# Single-residue variants of a nanobody against glutathione peroxidase

The target is glutathione peroxidase, a member of an enzyme family that reduces peroxides.

Target sequence: MHARWLTLPLLALAAATSSWAADCPALLQGSLPELRGKEQIDLCQRFAGKPLVVINTASYCGFASQFEGLEETYKDYRKQGLEMLGVPSNDFKQEDADSEKTAKVCYANYGVTFTMTKTQAVRGKDAIPMFVELARQSSAPKWNFYKYVVDRKGKVIGNFSSLTKPDDPAFRAAIDKAIASQP

The site consists mostly of target loops, and the binder is a 124-residue nanobody (VHH). All structures here are modeled, so every effect on binding is a prediction and not a measurement.

Starting nanobody sequence: EVQVVESGGGLVQPGGSLRLSCAASGFNSIGILTITAWYRQAPGNQHERVAIIMPGGDTDYRDSVKGRFTISRDNAKNTGYLQMNSLKSEDTAVYYCATILIKIRGPVPVKEYWGQGTQVTVSS

Predicted starting complex, target first:
């Protein structure tokens, strides 16, 4: 008489750290059309948990030369995980309604490699949800080329005006802080 | 030739008020938008932005002056103003006006013009 329990192999429950972005910040809800092609950018899937710079842009603005400096800053930080999102807008009357012409400026003339959307509303009653949330956490953009530095949790940690150049030490210090933040 | 001239600086007691003016001239305003910004530099400190007014009238302020300073602009006179109330000793600095000219259309880079500065001294 020997009742012996079946020797079951110990299944090690690997504690899968559920680190996929289950906590999607309000800033990243929804999707936006990509500037080139027909793709939709799922903001949560693309940007959640990443340090992020958001810029409202315009192709015909006197600040459009900042695209070069923004691209340089993106290249300096992309290997550290920085994402950058340019959102063209005609809310200040300096953008083209034709997205093909906007793409020519950003990609052909300035060589931008960071993510760009099609033209969106960035302030007022028609502002897209991303910009409503940016305004709630800080302020709405007051002109073209406002720069929002967002940490890994979707918190705005810096708001920089059109006059802040992409190589500005305070802007880059905010980027460093966003990179060092915890998801 | 574009010129920017600040005026209205001086000596005031703590709690006093001053109104700075920034007169911009020497350009045709047709097809041009203007940003006016006020900066200051105190001895031993870095140059810092105090206030800015955008072409549409939207404003922004450094936290240390918010509620005490008001920026405005008269587009017909091409003149910006900084009303400074409840002045403190830490507001003592040379104040500089920047006028940024933006062509309404085209990717022509903005042009920035600076005055020579006006002294503001807050002391008893």
């Amino acid at each position: 008489m020997h009742a012996r329990w079946l020797t079951l192999p110990l299944l090690a429950l690997a504690a899968a750290t559920s680190s996929w972005a289950a906590d999607c910040p309000a800033l990243l809800q929804g999707s936006l059309p990509e500037l080139r092609g027909k793709e939709q950018i799922d903001l949560c899937q693309r940007f959640a948990g990443k340090p992020l710079v958001v810029i409202n842009t315009a192709s015909y603005c006197g600040f459009a030369s900042q695209f070069e400096g923004l691209e340089e800053t993106y290249k300096d930080y992309r290997k550290q995980g920085l994402e950058m999102l340019g959102v063209p807008s005609n809310d200040f009357k300096q953008e083209d309604a034709d997205s093909e012409k906007t793409a020519k400026v950003c990609y052909a003339n300035y060589g931008v490699t960071f993510t760009m959307t099609k033209t969106q509303a960035v302030r007022g009653k028609d502002a897209i949800p991303m910009f409503v949330e940016l305004a709630r956490q800080s302020s709405a953009p007051k002109w073209n080329f406002y720069k929002y530095v967002v940490d890994r949790k979707g918190k705005v940690i810096g708001n920089f005006s059109s006059l802040t150049k992409p190589d500005d030490p305070a802007f880059r210090a905010a980027i460093d802080k966003a990179i060092a933040s915890q998801p | 030739e574009v010129q920017v001239v600040e005026s209205g600086g001086g000596l005031v007691q703590p709690g006093g008020s001053l109104r700075l003016s920034c007169a911009a001239s020497g350009f045709n305003s047709i097809g041009i938008l203007t940003i006016t910004a006020w900066y200051r530099q105190a001895p031993g400190n870095q140059h810092e932005r105090v206030a800015i007014i955008m072409p549409g009238g939207d404003t922004d302020y450094r936290d240390s002056v918010k509620g005490r300073f008001t920026i405005s602009r008269d587009n017909a006179k091409n003149t910006g103003y900084l009303q400074m109330n409840s002045l403190k000793s830490e507001d003592t600095a040379v104040y500089y006006c920047a006028t940024i000219l933006i062509k309404i259309r085209g990717p022509v880079p903005v042009k920035e013009y600076w005055g020579q500065g006006t002294q503001v001294t807050v002391s008893s």

Residues are numbered sequentially along each chain, not by an antibody scheme. Initially, binder L33, M54 and P55 lie against target W143, binder I35, I52 and I100 surround target L163, and binder I35, I102 and V110 cover target F63. Binder D58 forms a salt bridge with target R123, and framework R49 hydrogen-bonds to target S161. Each mutant is made from, and compared with, the best design so far.

## 1. R105->G

For the R105->G mutant, predicted affinity falls sharply relative to the starting design. The CDR3 arginine only grazes target Y60, yet with glycine no reliable complex is obtained. So light a contact does not explain the loss, although glycine may make the loop too flexible. R105 stays.

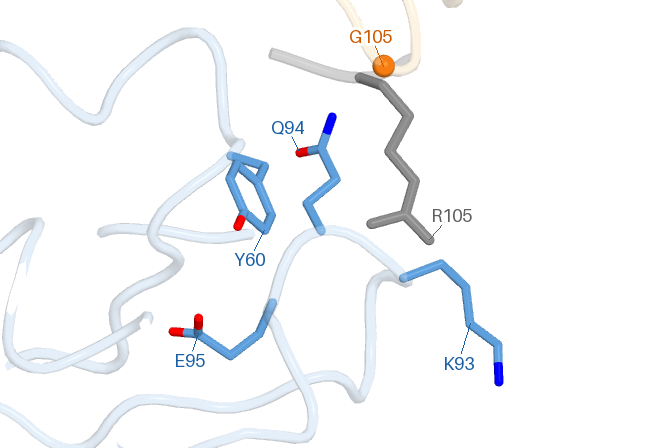
R105->G laid onto the earlier design's pose, with the old side chain gray, the new residue orange and target Y60, K93, Q94 and E95 blue. Each close-up shows one of several predicted models, with close polar atoms joined by dashes; the text follows the consensus of the predictions, so the two can differ.

## 2. G56->T

Following G56->T, the modeled complex shows improved binding. The CDR2 glycine has no stable target contact, whereas threonine rests against target W143, and binder D60 gains a salt bridge with target K142. The added side chain probably fills space beside the indole ring and may steady the loop. T56 is carried forward.

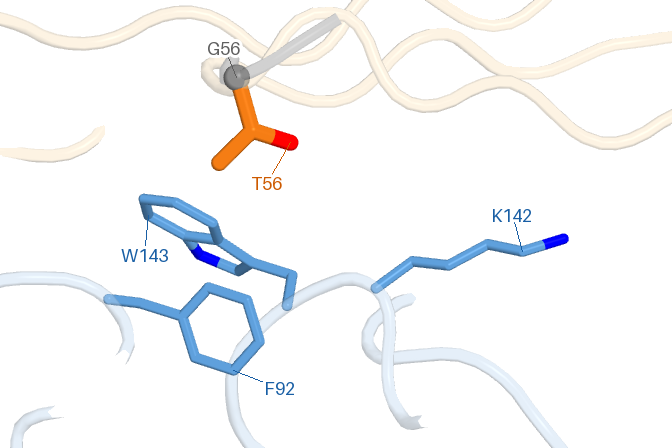
G56->T with target F92, K142 and W143.

## 3. R105->N

For the R105->N mutant, the interface is predicted to bind worse. In the best design so far, this CDR3 arginine has no persistent target contact, while asparagine brushes target Y60. The contacts again offer no explanation, but arginine's length or charge may supply something that both glycine and asparagine lack. R105 is retained.

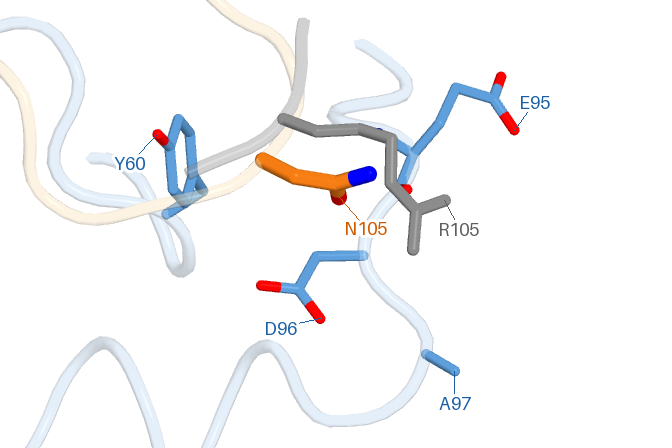
R105->N with target Y60, E95, D96 and A97.

## 4. P109->H

The P109->H change seems to hurt predicted binding. The CDR3 proline lightly touches target G62, and histidine makes no lasting contact. Binder V110 loses its backbone hydrogen bond to target G62, although binder V108 now meets target Y60 and binder E112 forms a salt bridge with target K165. Proline plausibly holds the neighboring backbone in position, and the new contacts appear not to compensate. P109 stays.

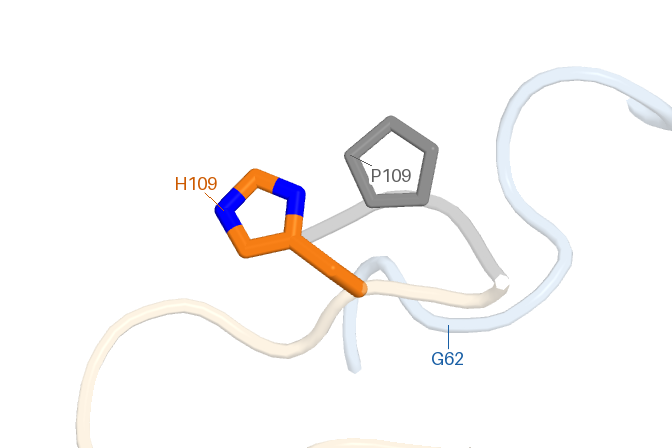
P109->H with target G62.

## 5. P107->L

For the P107->L mutant, computed affinity falls steeply. The CDR3 proline sits against target C61, and the leucine mutant cannot be placed on the target with confidence. Since leucine is also nonpolar, the compact shape or backbone restraint of proline is probably what matters. P107 is kept.

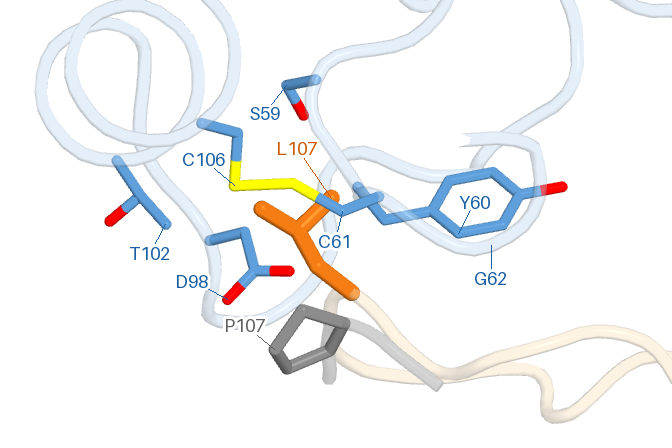
P107->L laid onto the earlier design's pose, with target residues including S59, Y60, C61 and G62.

## 6. I35->T

Following I35->T, the complex shows severely impaired binding in the prediction. The CDR1 isoleucine contacts target L163, while threonine yields no dependable binding arrangement. A smaller, hydroxyl-bearing side chain likely suits this hydrophobic patch poorly, because burying a hydroxyl without a partner is costly. I35 remains.

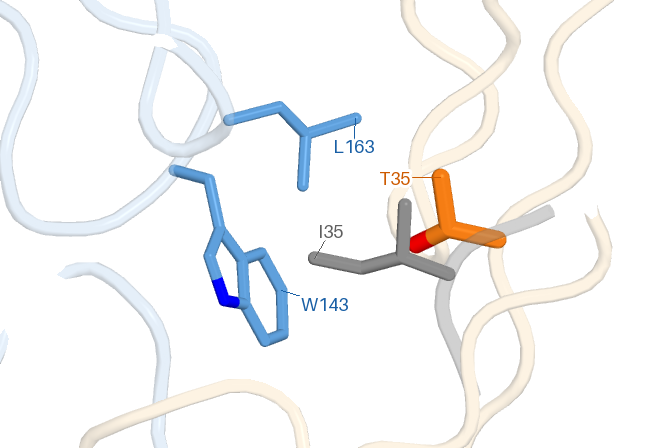
I35->T with target W143 and L163.

## 7. T56->V

For the T56->V mutant, the modeled interface binds far worse. Valine loses the contact that this CDR2 threonine makes with target W143, while a salt bridge appears between binder E112 and target K165. Threonine and valine are nearly the same shape, so the advantage of threonine over glycine probably involves its hydroxyl as well as its bulk, though no hydrogen bond from it to the target is evident. T56 stays.

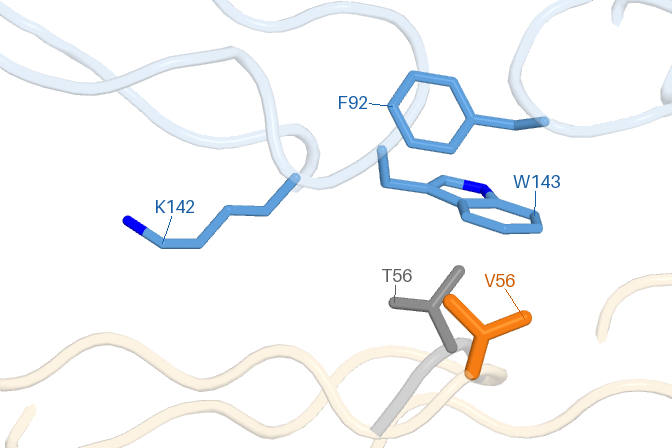
T56->V with target F92, K142 and W143.

## 8. I104->L

The I104->L change seems not to matter for predicted binding. Both isomers only skim target Q94 from CDR3, which suggests that side-chain branching is unimportant at this peripheral position. The best design so far keeps I104.

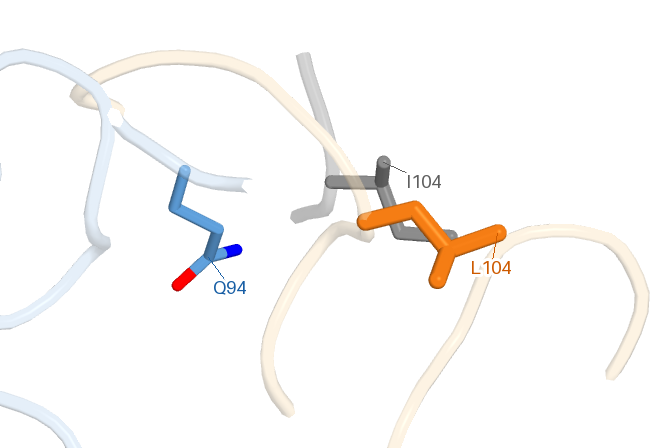
I104->L with target Q94.

## 9. V110->P

For the V110->P mutant, expected affinity falls. The CDR3 valine lies against target G62 and F63 and shares a backbone hydrogen bond with G62. Proline keeps only the F63 contact, and binder I102 loses its contact with target W143. Proline has no amide hydrogen and restricts backbone geometry, either of which could break the pairing. V110 is retained.

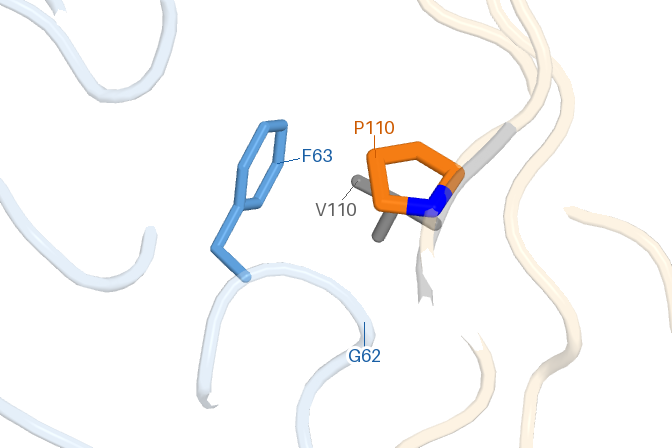
V110->P with target G62 and F63.

## 10. G106->S

Following G106->S, the complex is predicted to show improved binding. The CDR3 glycine makes only glancing contact with target Y60 and C61, whereas serine forms backbone-to-backbone hydrogen bonds with target Y60 and G62. Binder R105 also gains a hydrogen bond to the backbone of target E95. Because serine bonds through its main chain, the benefit may come from a less flexible loop that aligns better with the target. S106 is carried forward with T56.

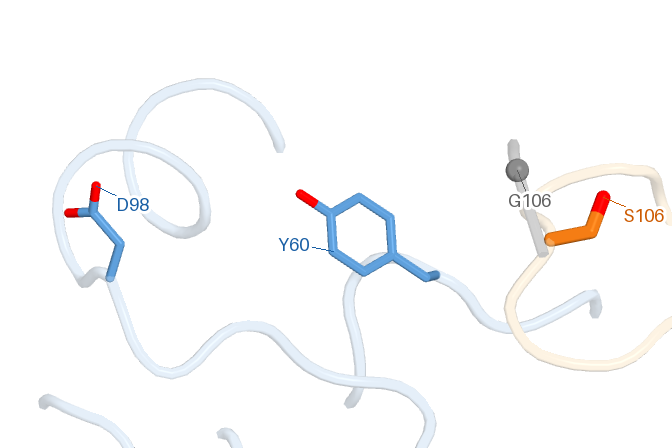
G106->S with target Y60 and D98.

## 11. L33->N

For the L33->N mutant, the modeled interface binds about as well as before. The CDR1 leucine leans on target W143, while asparagine only brushes target Q94 and W143. The leucine contact appears dispensable, perhaps because CDR2 also covers this tryptophan. L33 stays.

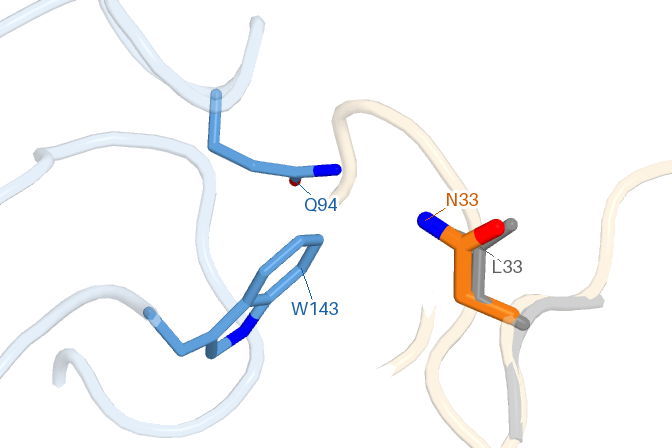
L33->N with target Q94 and W143.

## 12. P55->F

The P55->F change seems to hurt predicted binding badly. The CDR2 proline rests on target W143, and phenylalanine leaves the complex without a well-defined arrangement. Although aromatic rings can stack, the larger side chain may not fit here, or the turn may depend on proline. P55 is kept.

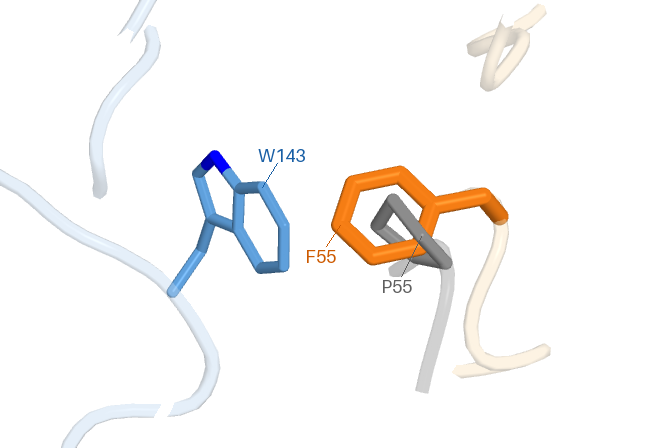
P55->F with target W143.

## 13. I102->E

For the I102->E mutant, predicted affinity rises relative to the best design so far. The CDR3 isoleucine makes nonpolar contact with target W143. Glutamate instead hydrogen-bonds to target Q94, W143 and the backbone of G62, while lying against G62 and F63. Binder S106 gains a backbone hydrogen bond with target C61, and binder I35 loses contact with target L163.

Despite its aromatic residues, this part of the target offers hydrogen-bond donors in its indole, side-chain amide and backbone. A carboxylate can accept bonds from such groups, which likely explains the gain. E102 is carried forward with T56 and S106.

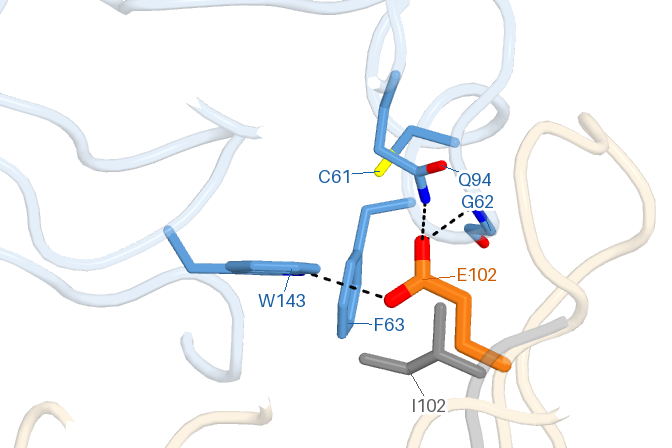
I102->E with target C61, G62, F63, Q94 and W143.

## 14. S106->L

Following S106->L, computed binding is essentially unchanged. Leucine keeps the CDR3 backbone hydrogen bond with target Y60 but loses those with target C61 and G62. This tolerance suggests that replacing glycine matters more than the serine hydroxyl, and that the lost bonds are not essential in this setting. S106 remains.

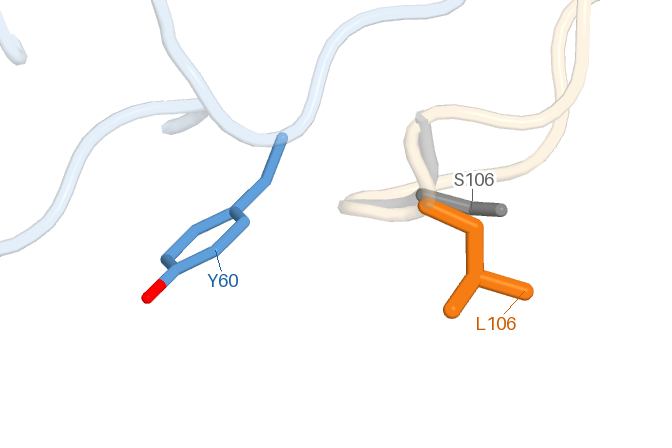
S106->L with target Y60.

## 15. E102->Y

For the E102->Y mutant, the interface is predicted to bind much worse. From CDR3, tyrosine spreads over target C61, G62, F63, Q94 and W143 and still bonds to the G62 backbone, but it lacks glutamate's hydrogen bonds to Q94 and W143. Broader contact apparently cannot replace these polar interactions, and the ring may crowd the site. E102 stays.

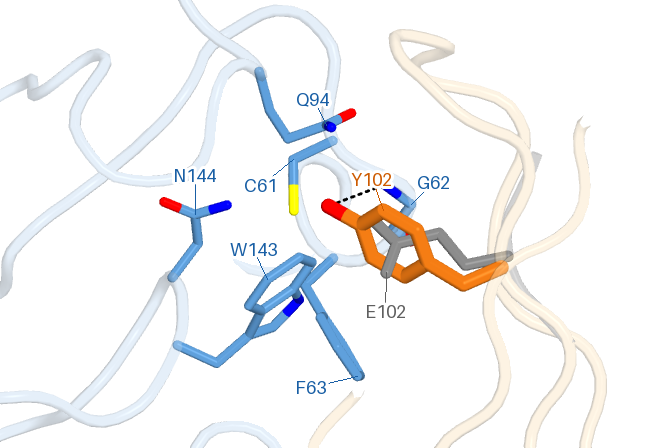
E102->Y with target C61, G62, F63, Q94, W143 and N144.

## 16. E102->V

The E102->V change seems to weaken modeled binding. Valine holds no stable target contact, giving up glutamate's hydrogen bonds to target G62, Q94 and W143 and its contact with target F63. It is probably too short to reach from CDR3, and its side chain cannot accept hydrogen bonds. E102 is retained.

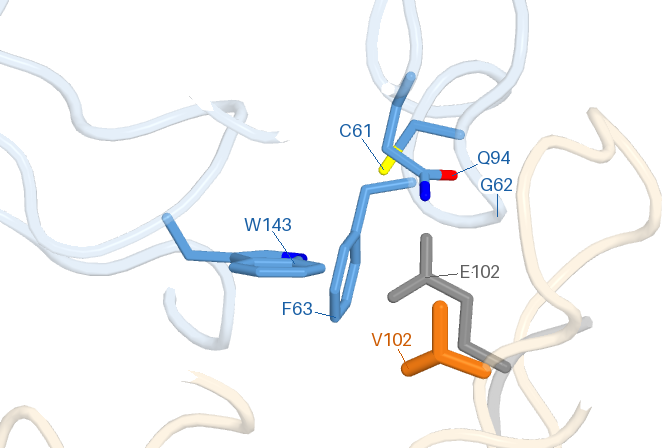
E102->V with target C61, G62, F63, Q94 and W143.

## The top-ranked design and the target's preferences

The best design of the series combines G56->T, G106->S and I102->E. It is predicted to bind far better than the starting nanobody, and its interface is modeled with confidence.

Final nanobody sequence: EVQVVESGGGLVQPGGSLRLSCAASGFNSIGILTITAWYRQAPGNQHERVAIIMPTGDTDYRDSVKGRFTISRDNAKNTGYLQMNSLKSEDTAVYYCATILEKIRSPVPVKEYWGQGTQVTVSS

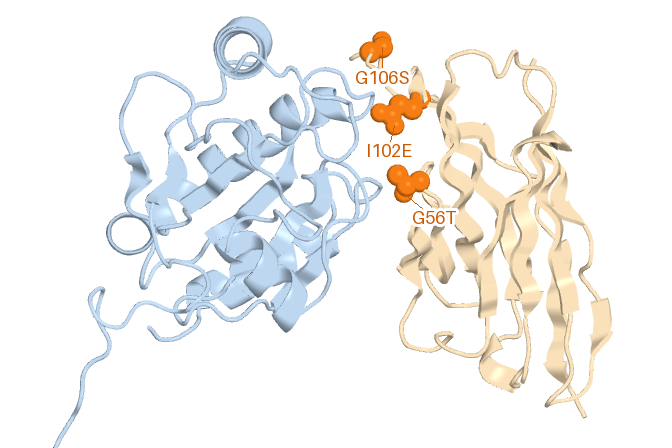
The whole final complex, with the target pale blue, the binder pale orange and the changed side chains T56, E102 and S106 as orange spheres.

The predictions favor hydrophobic cover for target F63, from binder I35 and V110, and for target L163, from binder I52 and I100. Around target W143 they favor proline at binder position 55 and threonine at 56, next to M54. Polar contacts border these patches, linking binder D58 to target R123, binder D60 to target K142 and Y146, and binder R49 to target S161 and T164. Binder positions 49, 52, 54, 58, 60 and 100 are not varied, so their roles rest on modeled contacts alone.

In CDR3, the predictions favor glutamate at 102 to bond with target G62, Q94 and W143, along with a backbone able to pair with target Y60 to G62. The preferred loop has serine or leucine at 106, prolines at 107 and 109, and valine at 110. It also keeps arginine at 105, which in the final design bonds to the backbones of target K93 and E95. Binder positions 33 and 104 tolerate the changes tried.

The predictions argue against threonine at binder position 35, valine at 56, bulky aromatics at 55 or 102, and purely nonpolar side chains at 102. They likewise disfavor shortening R105 and choices likely to disturb loop shape: glycine at 106, proline at 110, or loss of the prolines at 55, 107 and 109.